# Mutating a minibinder against a Kribbella polyketide cyclase

The target is a polyketide cyclase from Kribbella.

Target sequence: MTAHQTFTVRHVLEVPPAQVFWAFADPAAKAAWSLGPADWKPHYELDLRVGGHEIFSGGPPGGEVHTIEARYLDVVADERIIYAYDVRVDDTRAVAALATIQFTPTPPGTTITWTEQAAFLHDGDHSLFQRHLRNVVRSLARYLAPA

Starting binder: MSKEEIKKIAKKIFELYLRMLKEKGPENQTKTFLEIFKIFKENKEKVHDLLDAFFDIAFDNMDPPSGGYSPSFELWLIVYFNSPDFEKKYEKLR

This is the structural model for those sequences.
Amino acid sequence: MTAHQTFTVRHVLEVPPAQVFWAFADPAAKAAWSLGPADWKPHYELDLRVGGHEIFSGGPPGGEVHTIEARYLDVVADERIIYAYDVRVDDTRAVAALATIQFTPTPPGTTITWTEQAAFLHDGDHSLFQRHLRNVVRSLARYLAPA
Amino acid sequence: MSKEEIKKIAKKIFELYLRMLKEKGPENQTKTFLEIFKIFKENKEKVHDLLDAFFDIAFDNMDPPSGGYSPSFELWLIVYFNSPDFEKKYEKLR
Repeated sequence: MTAHQTFTVRHVLEVPPAQVFWAFADPAAKAAWSLGPADWKPHYELDLRVGGHEIFSGGPPGGEVHTIEARYLDVVADERIIYAYDVRVDDTRAVAALATIQFTPTPPGTTITWTEQAAFLHDGDHSLFQRHLRNVVRSLARYLAPA
Repeated sequence: MSKEEIKKIAKKIFELYLRMLKEKGPENQTKTFLEIFKIFKENKEKVHDLLDAFFDIAFDNMDPPSGGYSPSFELWLIVYFNSPDFEKKYEKLR
């Protein structure tokens, strides 16, 4: 029943590594590009440091609550973030994963390399999670794009 | 189902998504979400094609910072479409 996948998204961002890192470290910035505007988001916390957490939970009233809980394992400013996380639907864990995000200078910008190593605890089409990561990176790229 | 029909359905979904974002209060947003969910439920064999078309439309037509992306909305869709209990999850929201 457990399936394992490793997948990587690579993208060139138009800003230096410090600004890309800031987009992950600043709670207002992270919320702006990674969260939607729905009134379903009752909780969000971000503490980007080794041993810190990121917690997101929300969903339609009366429906299932989706929770993403992450613990940061390695944080090197402007260079790398590694975290372990899970995704829960109500009390059931659907995914457990390790994420590695690298920021490589490609002046005047940055190449972000985002690798997920995931254990899927459900049967189904796991390619939807790979699409999810591509959409997250697209949102980040649009957030950081020059005006 | 043809490529044109998929795009037409995805455009309908996108218009409902915009309505959902403009509505105030979780009850109104949930009502509009249920319209969206019904469309996905009725077309679940084409979920990949519909999601691709929907997100392409959303990213082309929404301004930063969100770009139309919502982790709760997308993860909800992913979990629901991978569930053998898809009908039961729809009824739970009603």

Every structure and binding effect described here comes from computation, not from measurement.

## Step 1: F73M

Is the F73M variant predicted to bind more tightly or more loosely than its parent, the starting binder? Neither; it binds about as well. Position 73, in binder helix 4, makes no lasting contact with the target as either phenylalanine or methionine, which may be why the swap matters so little. The parent stays.

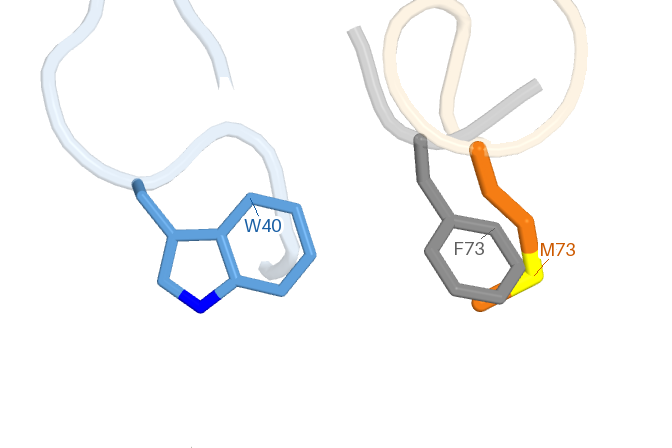
F73M near target W40, with the old side chain in gray, the new one in orange and target residues in blue. Here and below, any dashes link polar atoms that lie close in one sampled model; a bond that most other predictions lack is treated as absent in the text.

## Step 2: Y69L

Would you agree that Y69L makes a better predicted binder? The prediction disagrees; it is about equal. The binder's loop tyrosine lies against target S34, H132, N135 and V136 and hydrogen-bonds to H132. Leucine keeps none of this. New contacts elsewhere, such as binder W76 with target W40, may compensate. The mutation is not kept.

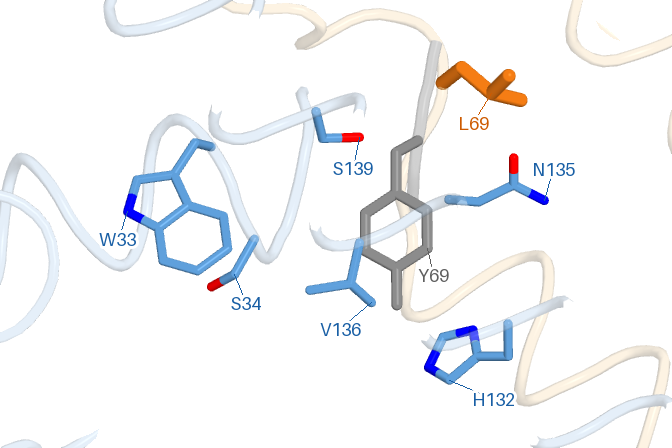
Y69L with target S34, H132, N135 and V136.

## Step 3: G25L and S72A

Do G25L and S72A together weaken predicted binding? No, it is essentially unchanged. Binder loop position 25 loses its backbone hydrogen bond to target D39. In helix 4, position 72 trades contact with target F56 for a backbone hydrogen bond with S34 as the binder resettles. Gains and losses seem to cancel, and the parent stays.

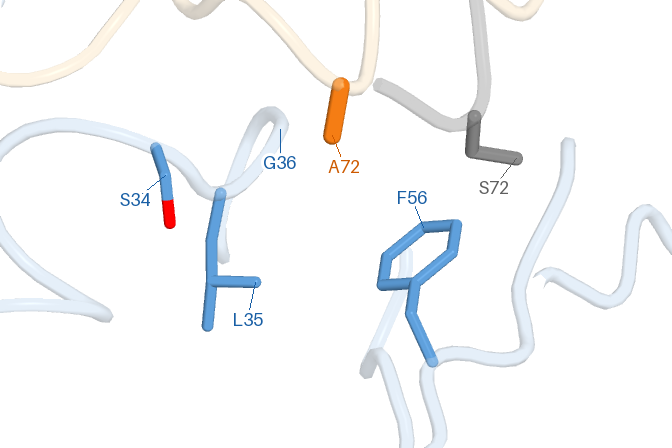
S72A with target S34, L35, G36 and F56, the old binder overlaid on the new pose.

## Step 4: G67N

Is the binder expected to bind better with G67N? No, about the same. Neither glycine nor asparagine at this binder loop position holds on to the target, so the added amide apparently finds no partner. Glycine stays.

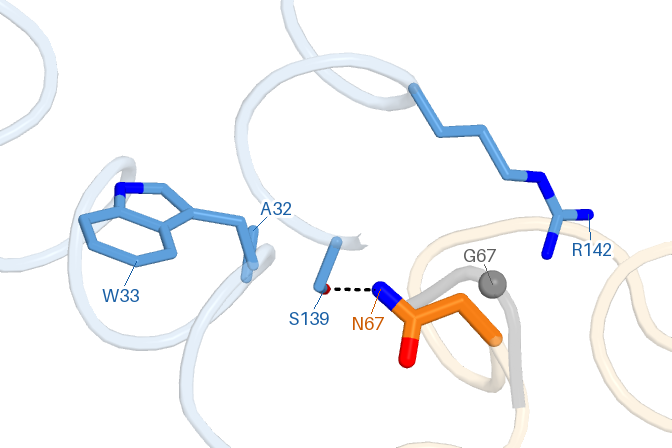
G67N with target A32, W33, S139 and R142.

## Step 5: F55Y and E74Q

With F55Y and E74Q, is modelled binding tighter or looser? Neither; it roughly matches the parent's. In binder helix 3, tyrosine meets target N135 as phenylalanine does. In helix 4, glutamine still touches target H132 but lacks the glutamate's hydrogen bonds to H132 and N135, suggesting that this variant can spare them. Neither mutation is kept.

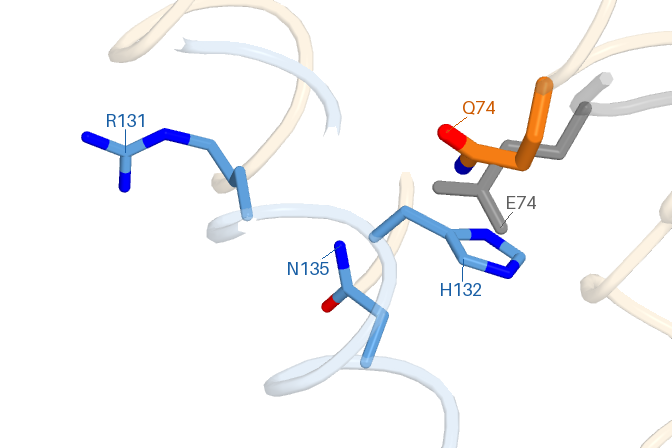
E74Q with target R131, H132 and N135.

## Step 6: D52G and F73N

Suppose someone says D52G with F73N improves predicted binding. Should you agree? No, it is about equal. Glycine in binder helix 3 gives up the salt bridge to target R131, while asparagine in helix 4 only grazes target G36 and P37. The binder moves and its L51 reaches target L128, perhaps offsetting the loss. The parent stays.

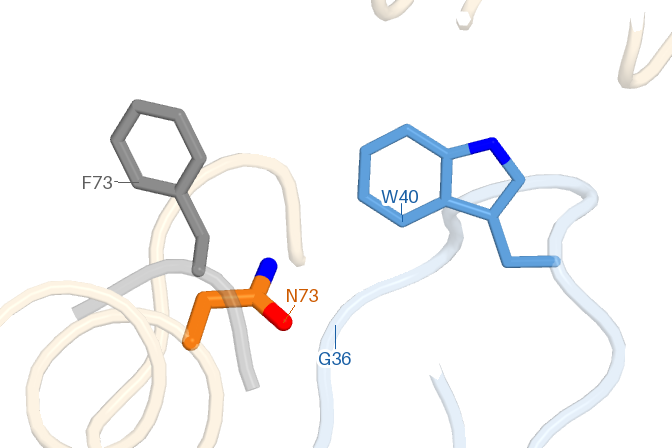
F73N with target G36 and W40.

## Step 7: L21I

Does L21I make this a weaker binder in the prediction? No, binding is much the same. Leucine in binder helix 1 rests against target P37, and isoleucine reaches both P37 and A38. These similar hydrophobic side chains appear to do the same job, and leucine stays.

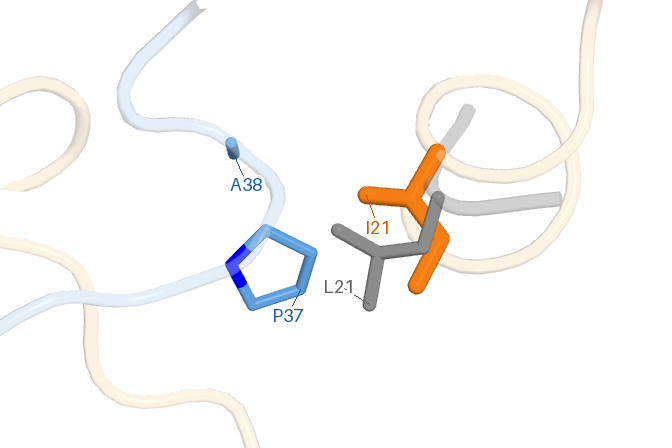
L21I with target P37 and A38.

## Step 8: G67L and V79F

Is computed binding better with G67L and V79F? Yes, it is better. Leucine gives binder loop position 67 a contact with target P37 that glycine lacks. In helix 4, valine reaches only target V89, whereas phenylalanine spans V87, V89 and A94.

The larger ring plausibly covers this hydrophobic patch on the target's strands more fully. Binder D60 also gains a salt bridge to target R142. Because the mutations arrive together, neither can take the credit alone. Both go into the new parent.

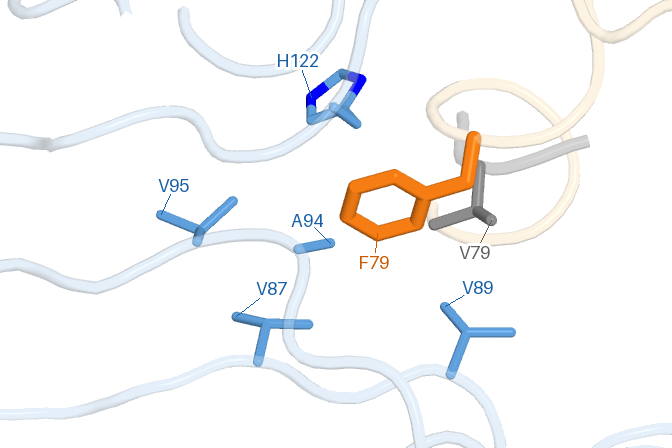
V79F with target V87, V89, A94, V95 and H122.

## Step 9: P26L and Y69L

Would you expect tighter or looser binding from P26L with Y69L? Looser, the prediction says. Position 26 in binder helix 2 touches target P61 either way. Leucine at 69 loses the tyrosine's contacts with target S34, N135, V136 and S139, along with hydrogen bonds to G36 and H132, and the binder repositions.

Y69L is tolerated in step 2, so this parent may depend more on the tyrosine, though P26L could also contribute. Both mutations are dropped.

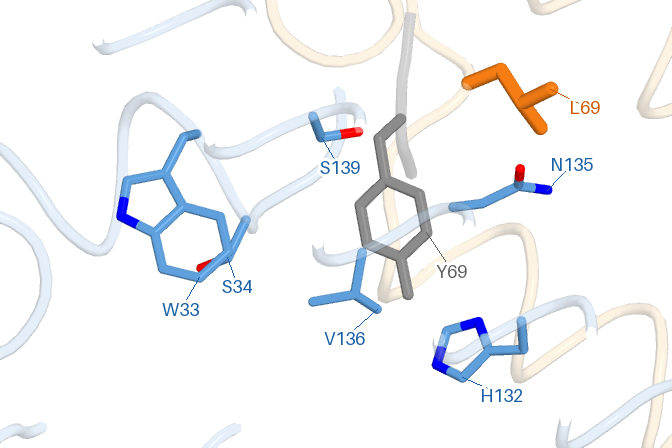
Y69L with target S34, H132, N135, V136 and S139.

## Step 10: L21P

Is it fair to call the L21P variant a better predicted binder than the parent? No, it binds worse. Proline in binder helix 1 keeps the contact with target P37 but loses A38. It also lacks the backbone NH that a helix uses for hydrogen bonding, so local strain may explain why the binder sits differently. Leucine stays.

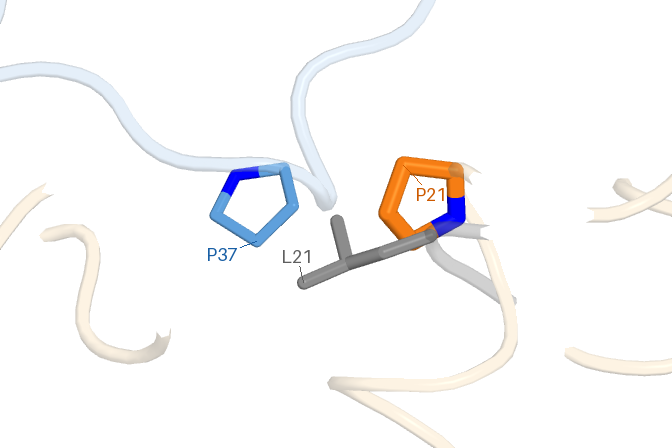
L21P with target P37, the old binder overlaid on the new pose.

## Step 11: S72A and Y80F

Do S72A and Y80F weaken modelled binding? No, it holds about level. Both lie in binder helix 4. Alanine gives up hydrogen bonds to target D39 and G59, but gains a backbone bond with S34 and contacts with L35 and F56. Phenylalanine meets target E64, where this parent's tyrosine has no stable contact. The rearrangement looks like an even trade, and the parent stays.

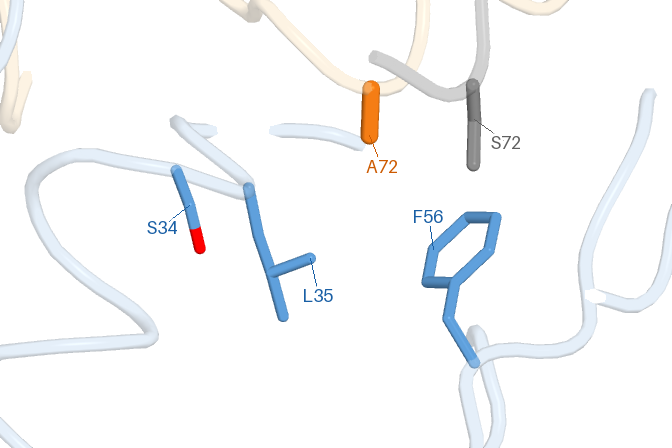
S72A with target S34, L35 and F56, the old binder overlaid on the new pose.

## Step 12: Y69M

Does Y69M improve predicted binding? No, it makes it worse. Methionine in the binder loop merely brushes target L35, abandoning the tyrosine's contacts around S34, H132 and V136. A flexible chain with no ring or hydroxyl seems a poor substitute in this parent. This single mutation supports the suspicion from step 9, and tyrosine stays.

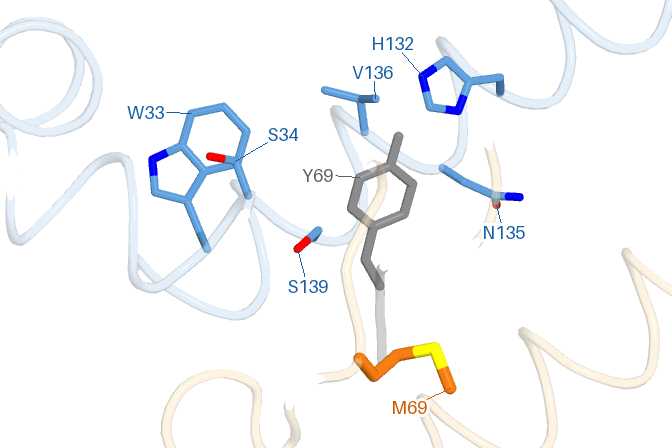
Y69M with target S34, H132, N135, V136 and S139.

## Step 13: F79R and N82R

Do F79R and N82R tighten or loosen computed binding? They loosen it, unfortunately. Arginine at 79 in binder helix 4 forms a salt bridge with target E64 and still touches V89, but loses V87 and A94. In the following loop, R82 replaces faint contacts with a hydrogen bond to target H122 and packing against H122 and G124.

The new polar bonds may not repay the cost of putting a charge beside a hydrophobic patch, although the two effects cannot be separated. Neither mutation is kept.

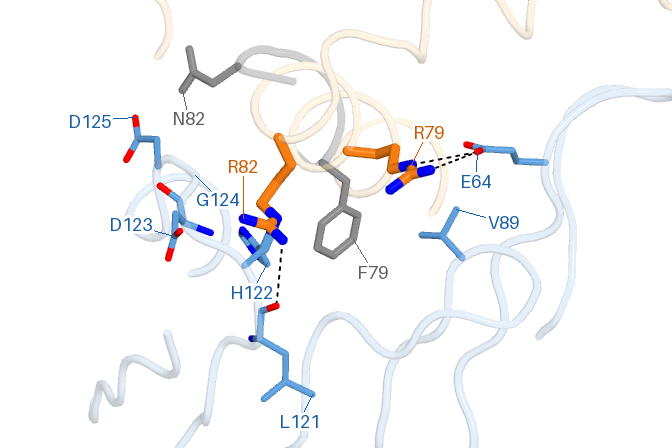
F79R and N82R with target E64, V89, H122 and G124.

## Step 14: F81D

Would you accept the claim that F81D improves predicted binding? You should not; it binds worse. Phenylalanine at the end of binder helix 4 leans on target L128, while aspartate finds no lasting partner. A short, charged side chain probably suits that leucine poorly. The parent stays.

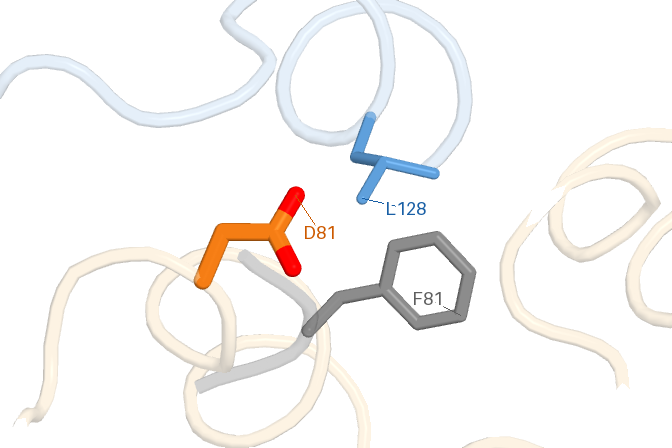
F81D with target L128.

## Step 15: D52E

Does D52E make this a weaker binder? No, it is predicted to be a far stronger one. Aspartate in binder helix 3 forms salt bridges with target R131 and R134. Glutamate keeps only the R131 bridge but also lies against L128 and R131. As the binder settles into a new position, its L51 meets target L128 and its D56 pairs with target R131.

The extra methylene may let the side chain combine packing with charge pairing. Removing the aspartate is tolerated in step 6, which also suggests that reach matters more than charge alone. D52E joins the parent.

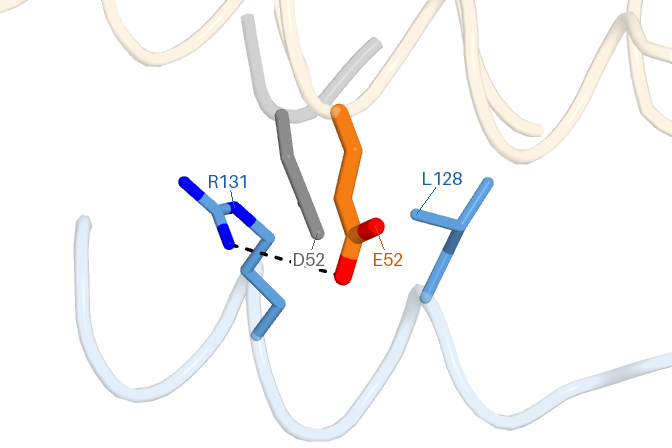
D52E with target L128 and R131, the old binder overlaid on the new pose.

## Step 16: P71N

Is the binder modelled to bind better with P71N? No, far worse. Proline at the start of binder helix 4 nestles against target S34, V136 and S139. Asparagine keeps V136 and hydrogen-bonds to S139 and the N135 backbone, but loses S34 as the binder moves. The rigid ring may set up both the helix and its fit in a way these bonds cannot replace. Proline stays.

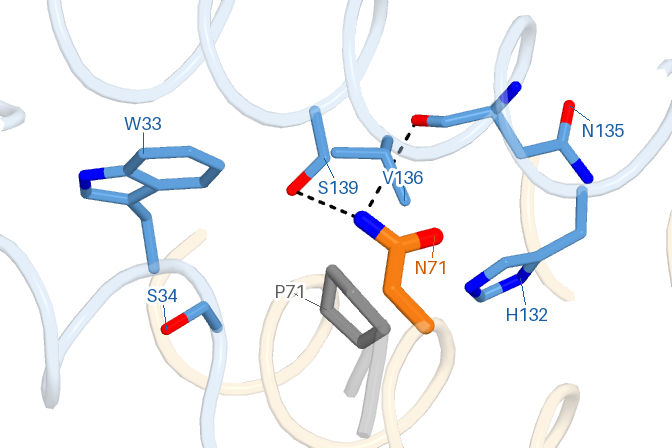
P71N with target S34, N135, V136 and S139.

## Step 17: F55H

Is the F55H variant predicted to hold the target more tightly or more loosely than the parent? Far more loosely. Phenylalanine in binder helix 3 only skims target L128, R131 and N135, while histidine gains a hydrogen bond to N135, so the local contacts do not explain the drop.

The binder does shift, losing the packing of its L51 against target L128 and its E52 against target R131. With tyrosine tolerated in step 5, a large six-membered ring may help to position this helix. F55H is dropped.

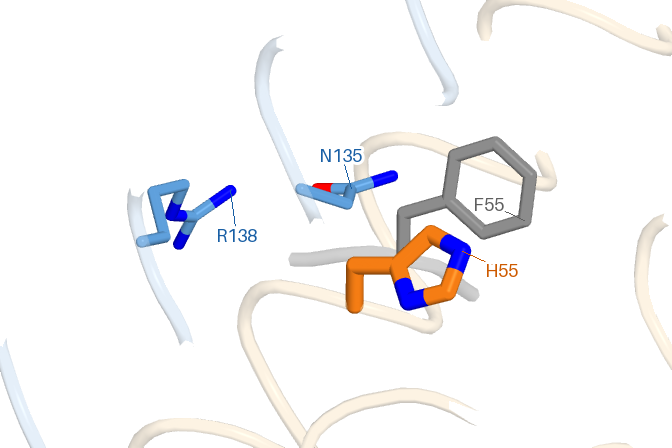
F55H with target N135 and R138, the old binder overlaid on the new pose.

## The design with D52E, G67L and V79F

The best design is the parent made in step 15. It carries D52E, G67L and V79F and is predicted to bind far better than the starting binder, with a confidently modelled interface.

Final binder: MSKEEIKKIAKKIFELYLRMLKEKGPENQTKTFLEIFKIFKENKEKVHDLLEAFFDIAFDNMDPPSLGYSPSFELWLIFYFNSPDFEKKYEKLR

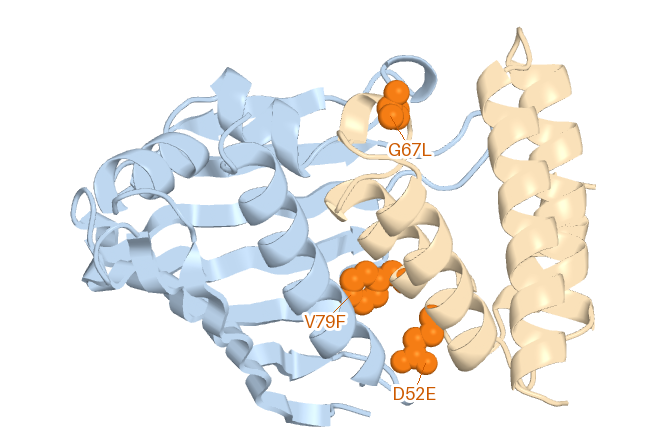
The whole final complex, with the target in pale blue, the binder in pale orange and the side chains of D52E, G67L and V79F as orange spheres.

## What this target wants from a binder

The predictions favor a largely hydrophobic face on binder helix 4. It has proline at 71 against target S34, V136 and S139, and phenylalanine at 79 over target V87, A94 and V95. Binder L75, W76 and I78 also line this face, though no step tests them.

On binder helix 3, they favor glutamate at 52, long enough to touch target L128 while pairing with R131. Binder L51, D56 and F59, also untested, extend the contact along the same target helix.

They also favor keeping the aromatic binder residues F55, Y69 and F81, although none is a firm contact in the final model. The same lack of contact applies to binder L67, whose benefit is never separated from that of F79. Binder position 73 appears tolerant, at least in the starting design.

The predictions argue against proline at binder position 21, a charge at 81 and probably at 79, and polar replacements such as asparagine at 71 or histidine at 55. On this target, a new hydrogen bond tends to be a poor predicted trade when it displaces hydrophobic packing.